# Nanobody mutations against a putative quinol monooxygenase

The target is a putative quinol monooxygenase from Vibrio.

Target sequence: MYAVIVNFDIVPDEFDAFLPQMKANANASLQEPQCEQFDVCWNEGENTVFLYELYHSEEAFQFHLETAHFKHFNETTHHMISGKRITCFSQVHQNTRSDNS

Starting nanobody, numbered sequentially like the target: QVQLVESGGGLVQAGGSLRLSCTASGRTSGIISTAWFRQAPGKEREFLATVYSYRGSTYYMDSVKGRFTISRDKGKNTVYLQMDSLKPEDTAVYYCTAERIDGNYEEYWGQGTQVTVSS

All structures and binding effects described here come from computation, and none was measured.

## The CDR2 and CDR3 loops

The first mutant, Y54R in the nanobody's CDR2, was expected to be a weaker binder than the starting design. The tyrosine had rested against E59 and Q62 on a target helix, and the mutant could not be placed reliably. Arginine might seem a natural partner for glutamate, but the ring may have mattered more than charge.

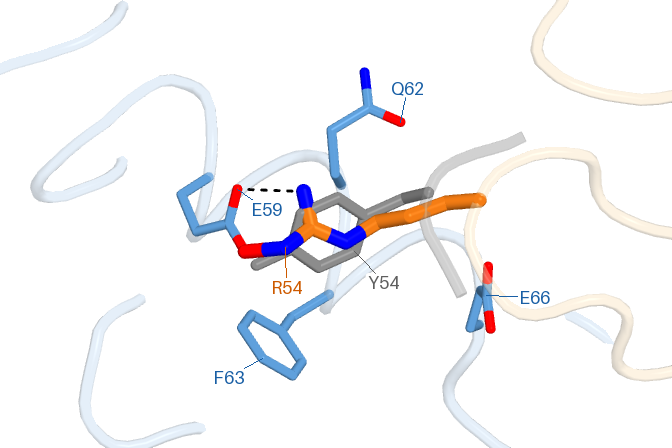
Y54R near target E59, Q62, F63 and E66, with the old side chain gray, the new one orange and target residues blue. Here and below, any dashes link polar atoms that lie close in one sampled model; the text goes by what most predictions agree on, which may be fewer bonds.

Next door, R55S also gave a weaker predicted binder. The arginine had made a backbone hydrogen bond to target E66. Serine could in principle keep such a bond, so with no dependable model of the mutant, the contacts left the loss unexplained.

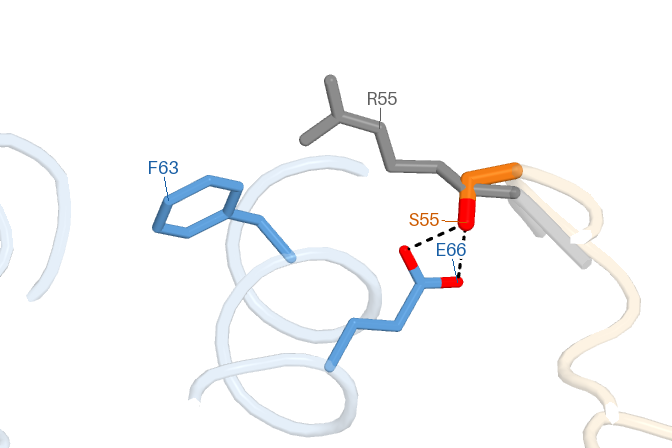
R55S with target F63 and E66.

With I101R in CDR3, the nanobody was expected to bind more weakly. The isoleucine had sat against target F61 and C88. The mutant's position was uncertain, but a charged group would plausibly suit this nonpolar patch poorly.

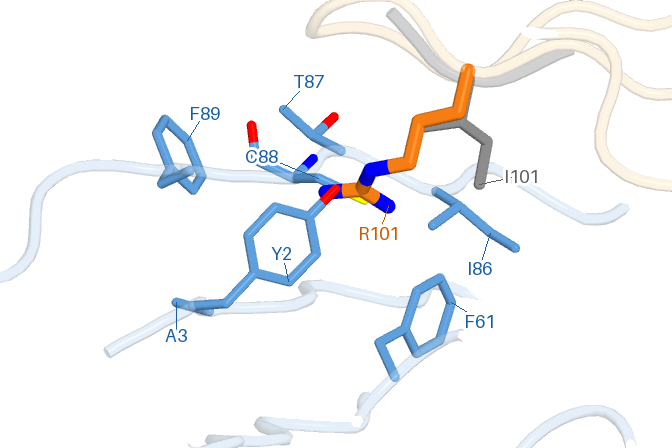
I101R overlaid on the earlier design's pose, with target Y2, A3, F61, I86, T87, C88 and F89.

Y54L was expected to be a weaker binder as well, and yielded no trustworthy complex. Leucine is hydrophobic but lacks tyrosine's flat ring and hydroxyl, so nonpolar bulk alone seemed insufficient beside target E59 and Q62.

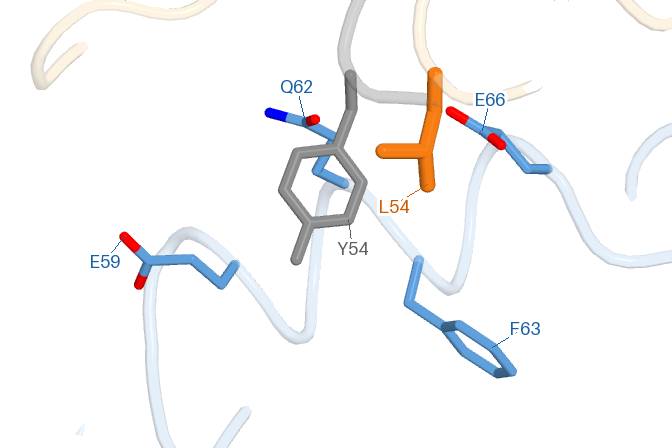
Y54L with target E59, Q62, F63 and E66.

N104Y, in CDR3, was expected to be a stronger binder and became the working design. Both asparagine and tyrosine only grazed target I86 and T87, so local contacts did not explain the gain. Farther away, the nanobody's framework residue F37 came to rest against target H78, perhaps reflecting a small shift in how the proteins met.

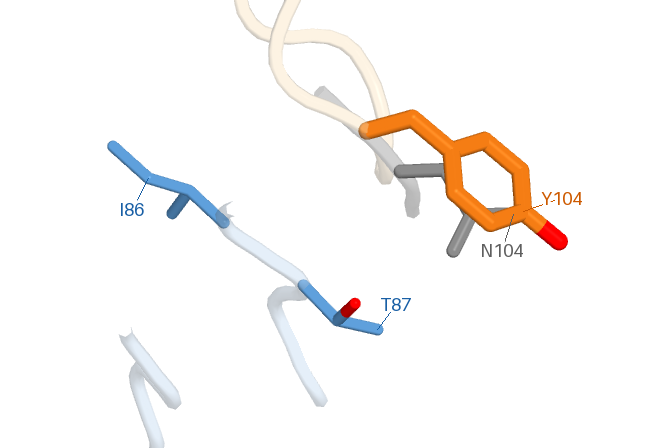
N104Y with target I86 and T87.

## The helical face and the strand edge

Built on that design, S57Q+E99Y was expected to be a much weaker binder. In CDR2, S57 had hydrogen-bonded to target E66 and K71, while in CDR3, E99 had formed a salt bridge with target K84. Glutamine lengthened the first side chain and tyrosine removed the second's charge. No reliable complex emerged, and either mutation could have been responsible.

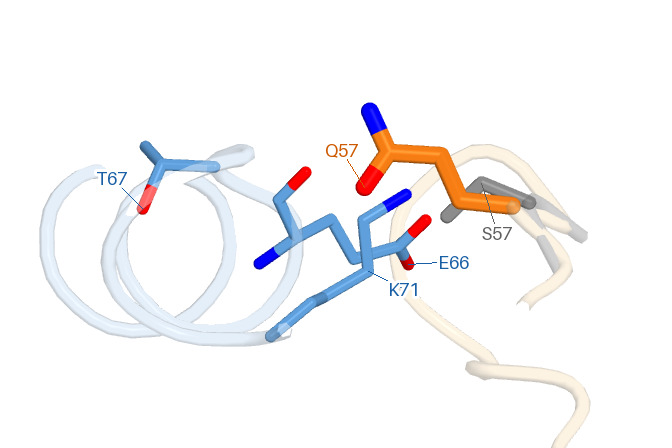
S57Q overlaid on the earlier design's pose, with target E66, T67 and K71.

Y59R+Y104F likewise produced a far weaker predicted binder, with no clear placement on the target. The CDR2 residue Y59 had lain against target K71 and E75, whereas the nanobody's Y104 had made only glancing contact with I86 and T87. Trading a well-packed ring for a positive charge beside a lysine seemed the likelier cause, although the mutations were not separated.

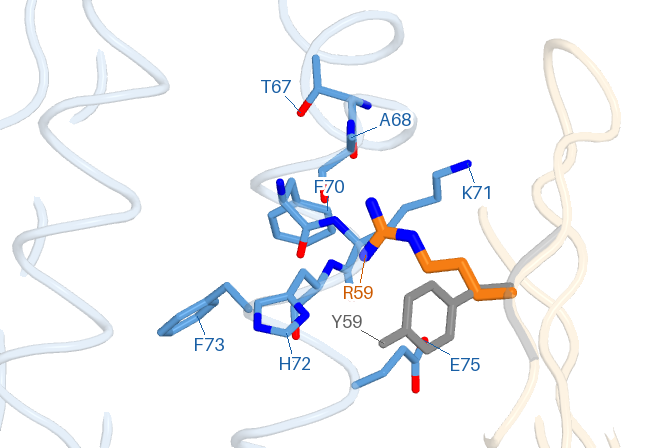
Y59R overlaid on the earlier design's pose, with target T67, A68, F70, K71, H72, F73 and E75.

R55S, now made in the N104Y background, was expected to be a weaker binder than the working design. Here the arginine also leaned on target F63. Serine kept the backbone bond to target E66 and added another hydrogen bond to it, but the F63 contact vanished, as did the bonds from the nanobody's S57 to E66. The new bond apparently did not make up for these losses.

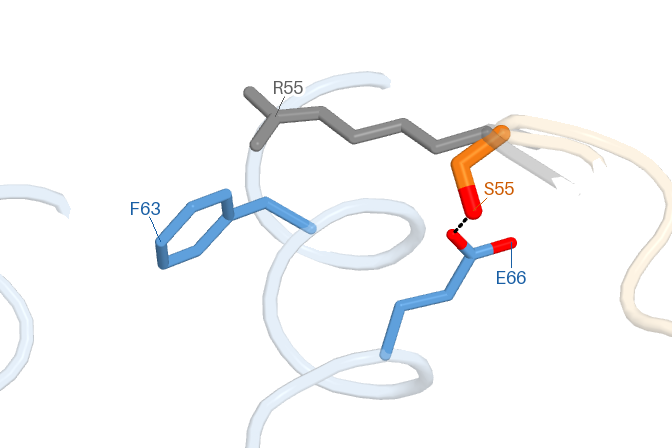
R55S with target F63 and E66.

A much weaker binder was expected from Y105P in CDR3. The tyrosine had packed against target K84 and I86, and its backbone had hydrogen-bonded to that of I86, on a strand. Proline has no amide hydrogen, restricts the backbone and lacks an aromatic ring, so it probably disrupted both interactions, though the mutant's pose was unresolved.

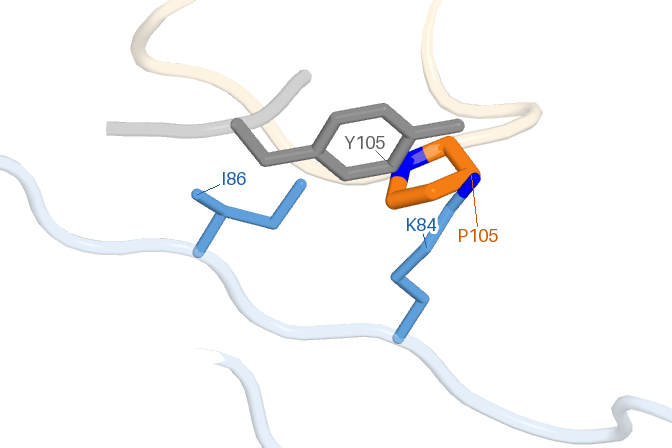
Y105P overlaid on the earlier design's pose, with target K84 and I86.

S57R was expected to bind far more weakly and gave no credible complex. Serine's short side chain had bridged target E66 and K71. Arginine, like the earlier glutamine, may have been too long for that space, and its charge could also have repelled K71.

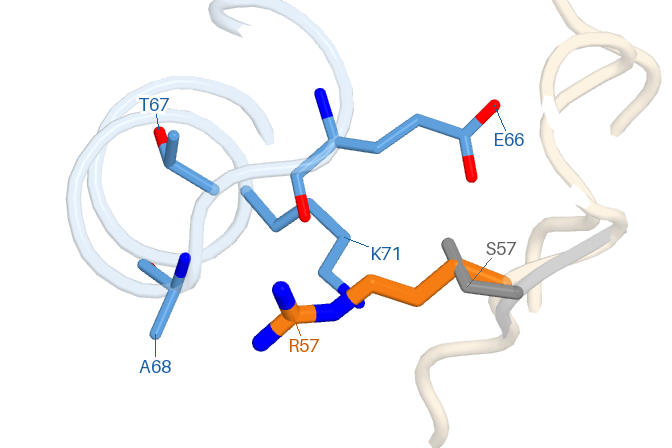
S57R overlaid on the earlier design's pose, with target E66, T67, A68 and K71.

The CDR3 mutant G103K was expected to be a stronger binder, and it was carried forward alongside N104Y. Lysine preserved glycine's backbone-to-backbone hydrogen bond with target C88 without adding contacts of its own. Elsewhere, the nanobody's Y59 gained a hydrogen bond to target H72. Replacing a flexible glycine may have steadied the loop, but the contacts did not establish this.

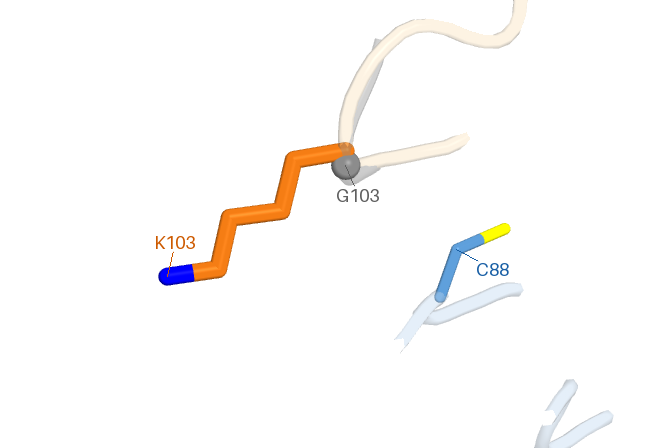
G103K with target C88.

## CDR1, CDR2 and the surface around target L65 and E66

In this new working design, R55S was expected to be a much weaker binder. Arginine had packed against target F63 and E66, while serine offered only hydrogen bonds to E66. The nanobody also lost the bonds from T50 and Y52 to target E75, and the backbone bond from S57 to E66. A large side chain at position 55 thus seemed to help seat the whole loop.

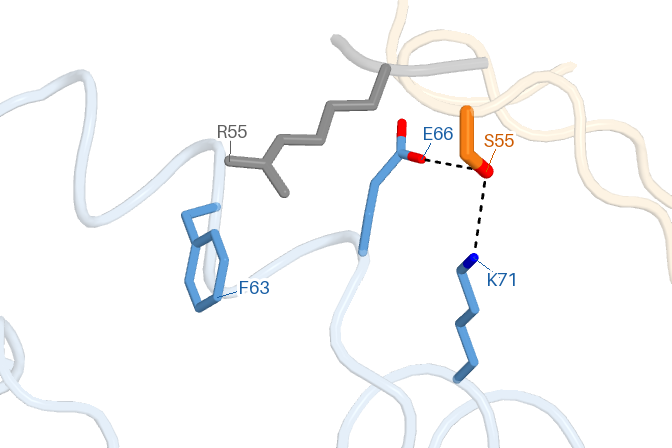
R55S with target F63, E66 and K71.

Y52Q, also in CDR2, gave a far weaker predicted binder. Tyrosine had packed against target E66 and K71 and hydrogen-bonded to E75, and glutamine retained only the E66 packing. The nanobody's I101 gained contact with target I86 and C88, but F37 left target H78, T50 lost its bond to E75, and Y54 lost its backbone bond to E66. Glutamine was probably too short to span the site as tyrosine had.

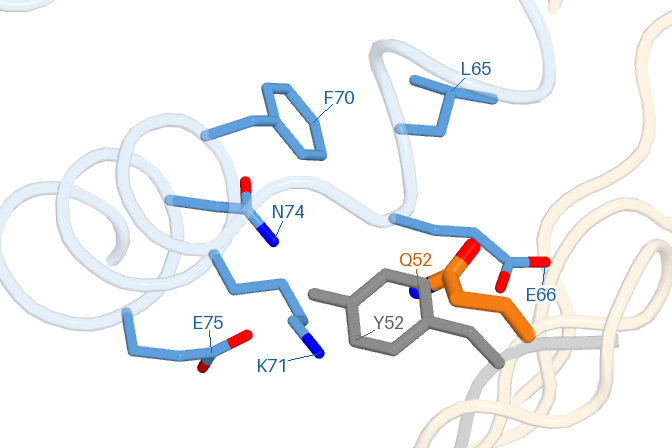
Y52Q with target L65, E66, F70, K71, N74 and E75.

For I32S+I101F, the expectation was a weaker binder. In CDR1, serine nearly gave up isoleucine's contact with target L65. In CDR3, phenylalanine reached beyond target F61 to L65 and I86. Despite that wider packing, the nanobody's T50 and Y52 lost their hydrogen bonds to target E75, and Y59 lost its bond to H72. The penalty could not be assigned to either mutation alone.

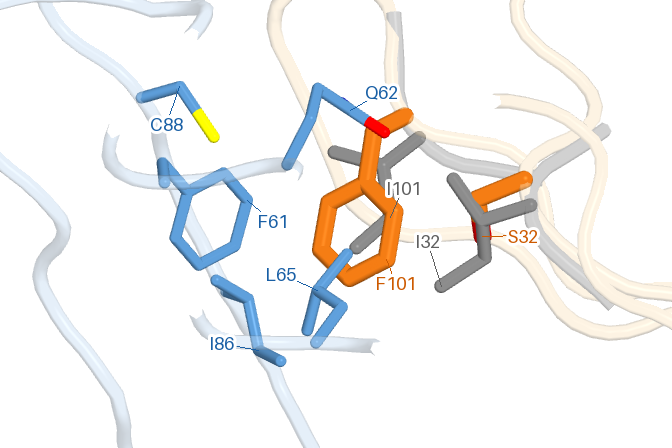
I32S+I101F with target F61, Q62, L65, I86 and C88.

Y52R was expected to be a much weaker binder, and its placement was uncertain. Arginine had the length that glutamine lacked and might have paired with target E66 or E75. The two results together suggested that the site needed tyrosine's rigid ring against E66 and K71, with its hydroxyl aimed at E75.

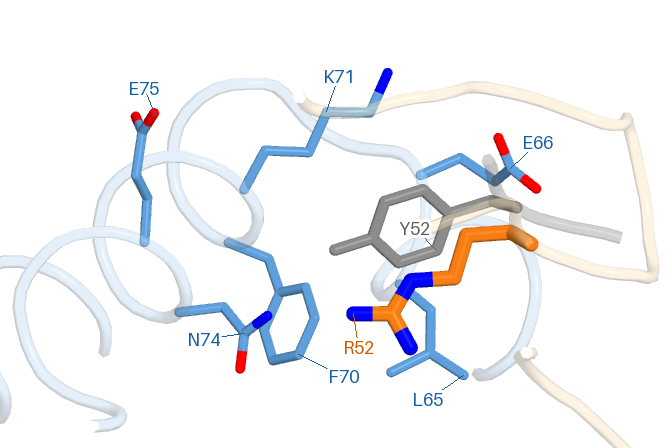
Y52R with target L65, E66, F70, K71, N74 and E75.

I32F+R55F was expected to be a stronger binder and became the working design. The nanobody's F32 kept the contact with target L65 and extended to F70. F55 preserved arginine's packing on target F63 and E66 and its backbone bond, suggesting that this position needed bulk more than charge.

In CDR3, I101 added packing on target I86, and E99 gained a hydrogen bond to target N74 while moving close to the similarly charged E75. The nanobody's T58 lost its backbone bond to target K71. Neither phenylalanine was tested alone, so the gain belonged to the pair.

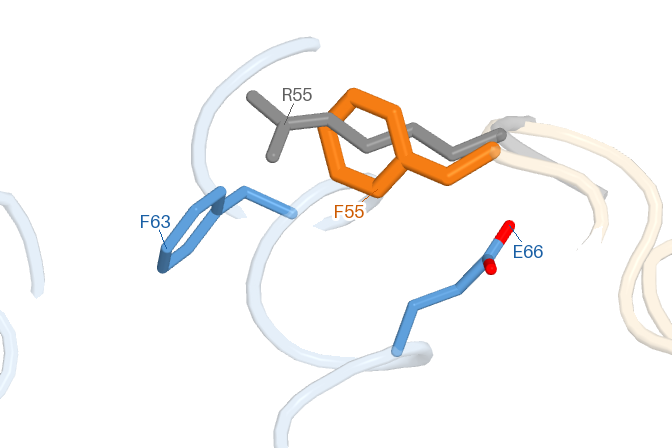
R55F with target F63 and E66.

Y54I was expected to be a weaker binder than that design and was not kept. Isoleucine maintained the packing on target Q62 and E66 and the backbone bond to E66, but could not make tyrosine's hydrogen bond to E59. The nanobody's F55 also lost contact with target F63, and Y59 lost its packing on K71 and its bond to H72. As with arginine and leucine, the absence of a hydroxyl-bearing ring was a plausible cause.

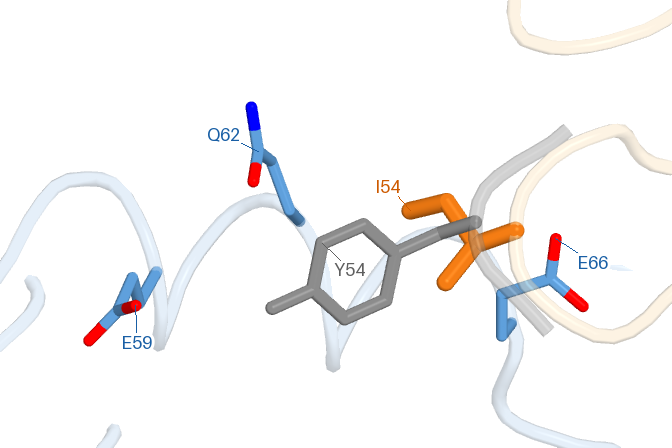
Y54I with target E59, Q62 and E66.

## The whole interface

The best design carried I32F+R55F+G103K+N104Y. It was expected to be a far stronger binder than the starting nanobody, although its modelled interface was only moderately certain.

Final sequence: QVQLVESGGGLVQAGGSLRLSCTASGRTSGIFSTAWFRQAPGKEREFLATVYSYFGSTYYMDSVKGRFTISRDKGKNTVYLQMDSLKPEDTAVYYCTAERIDKYYEEYWGQGTQVTVSS

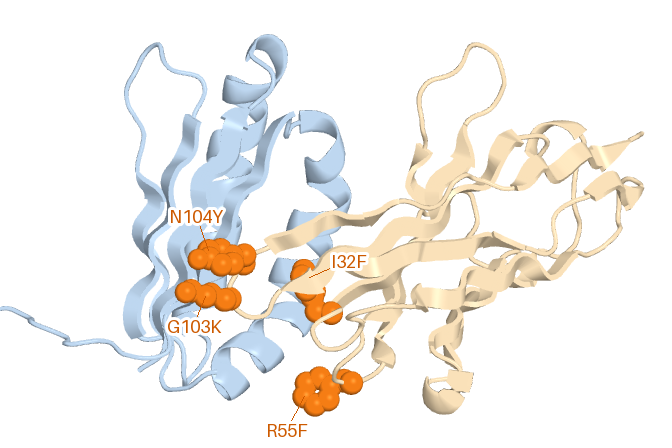
The final complex, with the target pale blue, the nanobody pale orange and the side chains that differ from the start as orange spheres.

On the target's helices, the predictions favored aromatic side chains, even beside charged residues. Three nanobody tyrosines combined packing with hydrogen bonding: Y52 to target E75, Y54 to E59 and Y59 to H72. Nanobody position 57 suited a small serine between target E66 and K71. Phenylalanines at 32 and 55, introduced together, covered target L65 and F70, and F63 and E66, respectively.

Along the strands, the predictions favored keeping the backbone bonds from nanobody positions 103 and 105 to target C88 and I86. Lysine at 103 and tyrosine at 104 were preferred, for reasons that remained unclear. The nanobody's nonpolar I101 lay on target F61, I86 and C88, and its E99 paired with target K84, though E99 was never changed alone.

The predictions argued against replacing the CDR2 tyrosines, shrinking position 55 to serine, lengthening 57 or putting proline at 105. They also gave no support to adding arginine near the target's glutamates, since every mutant that introduced one was expected to be a weaker binder.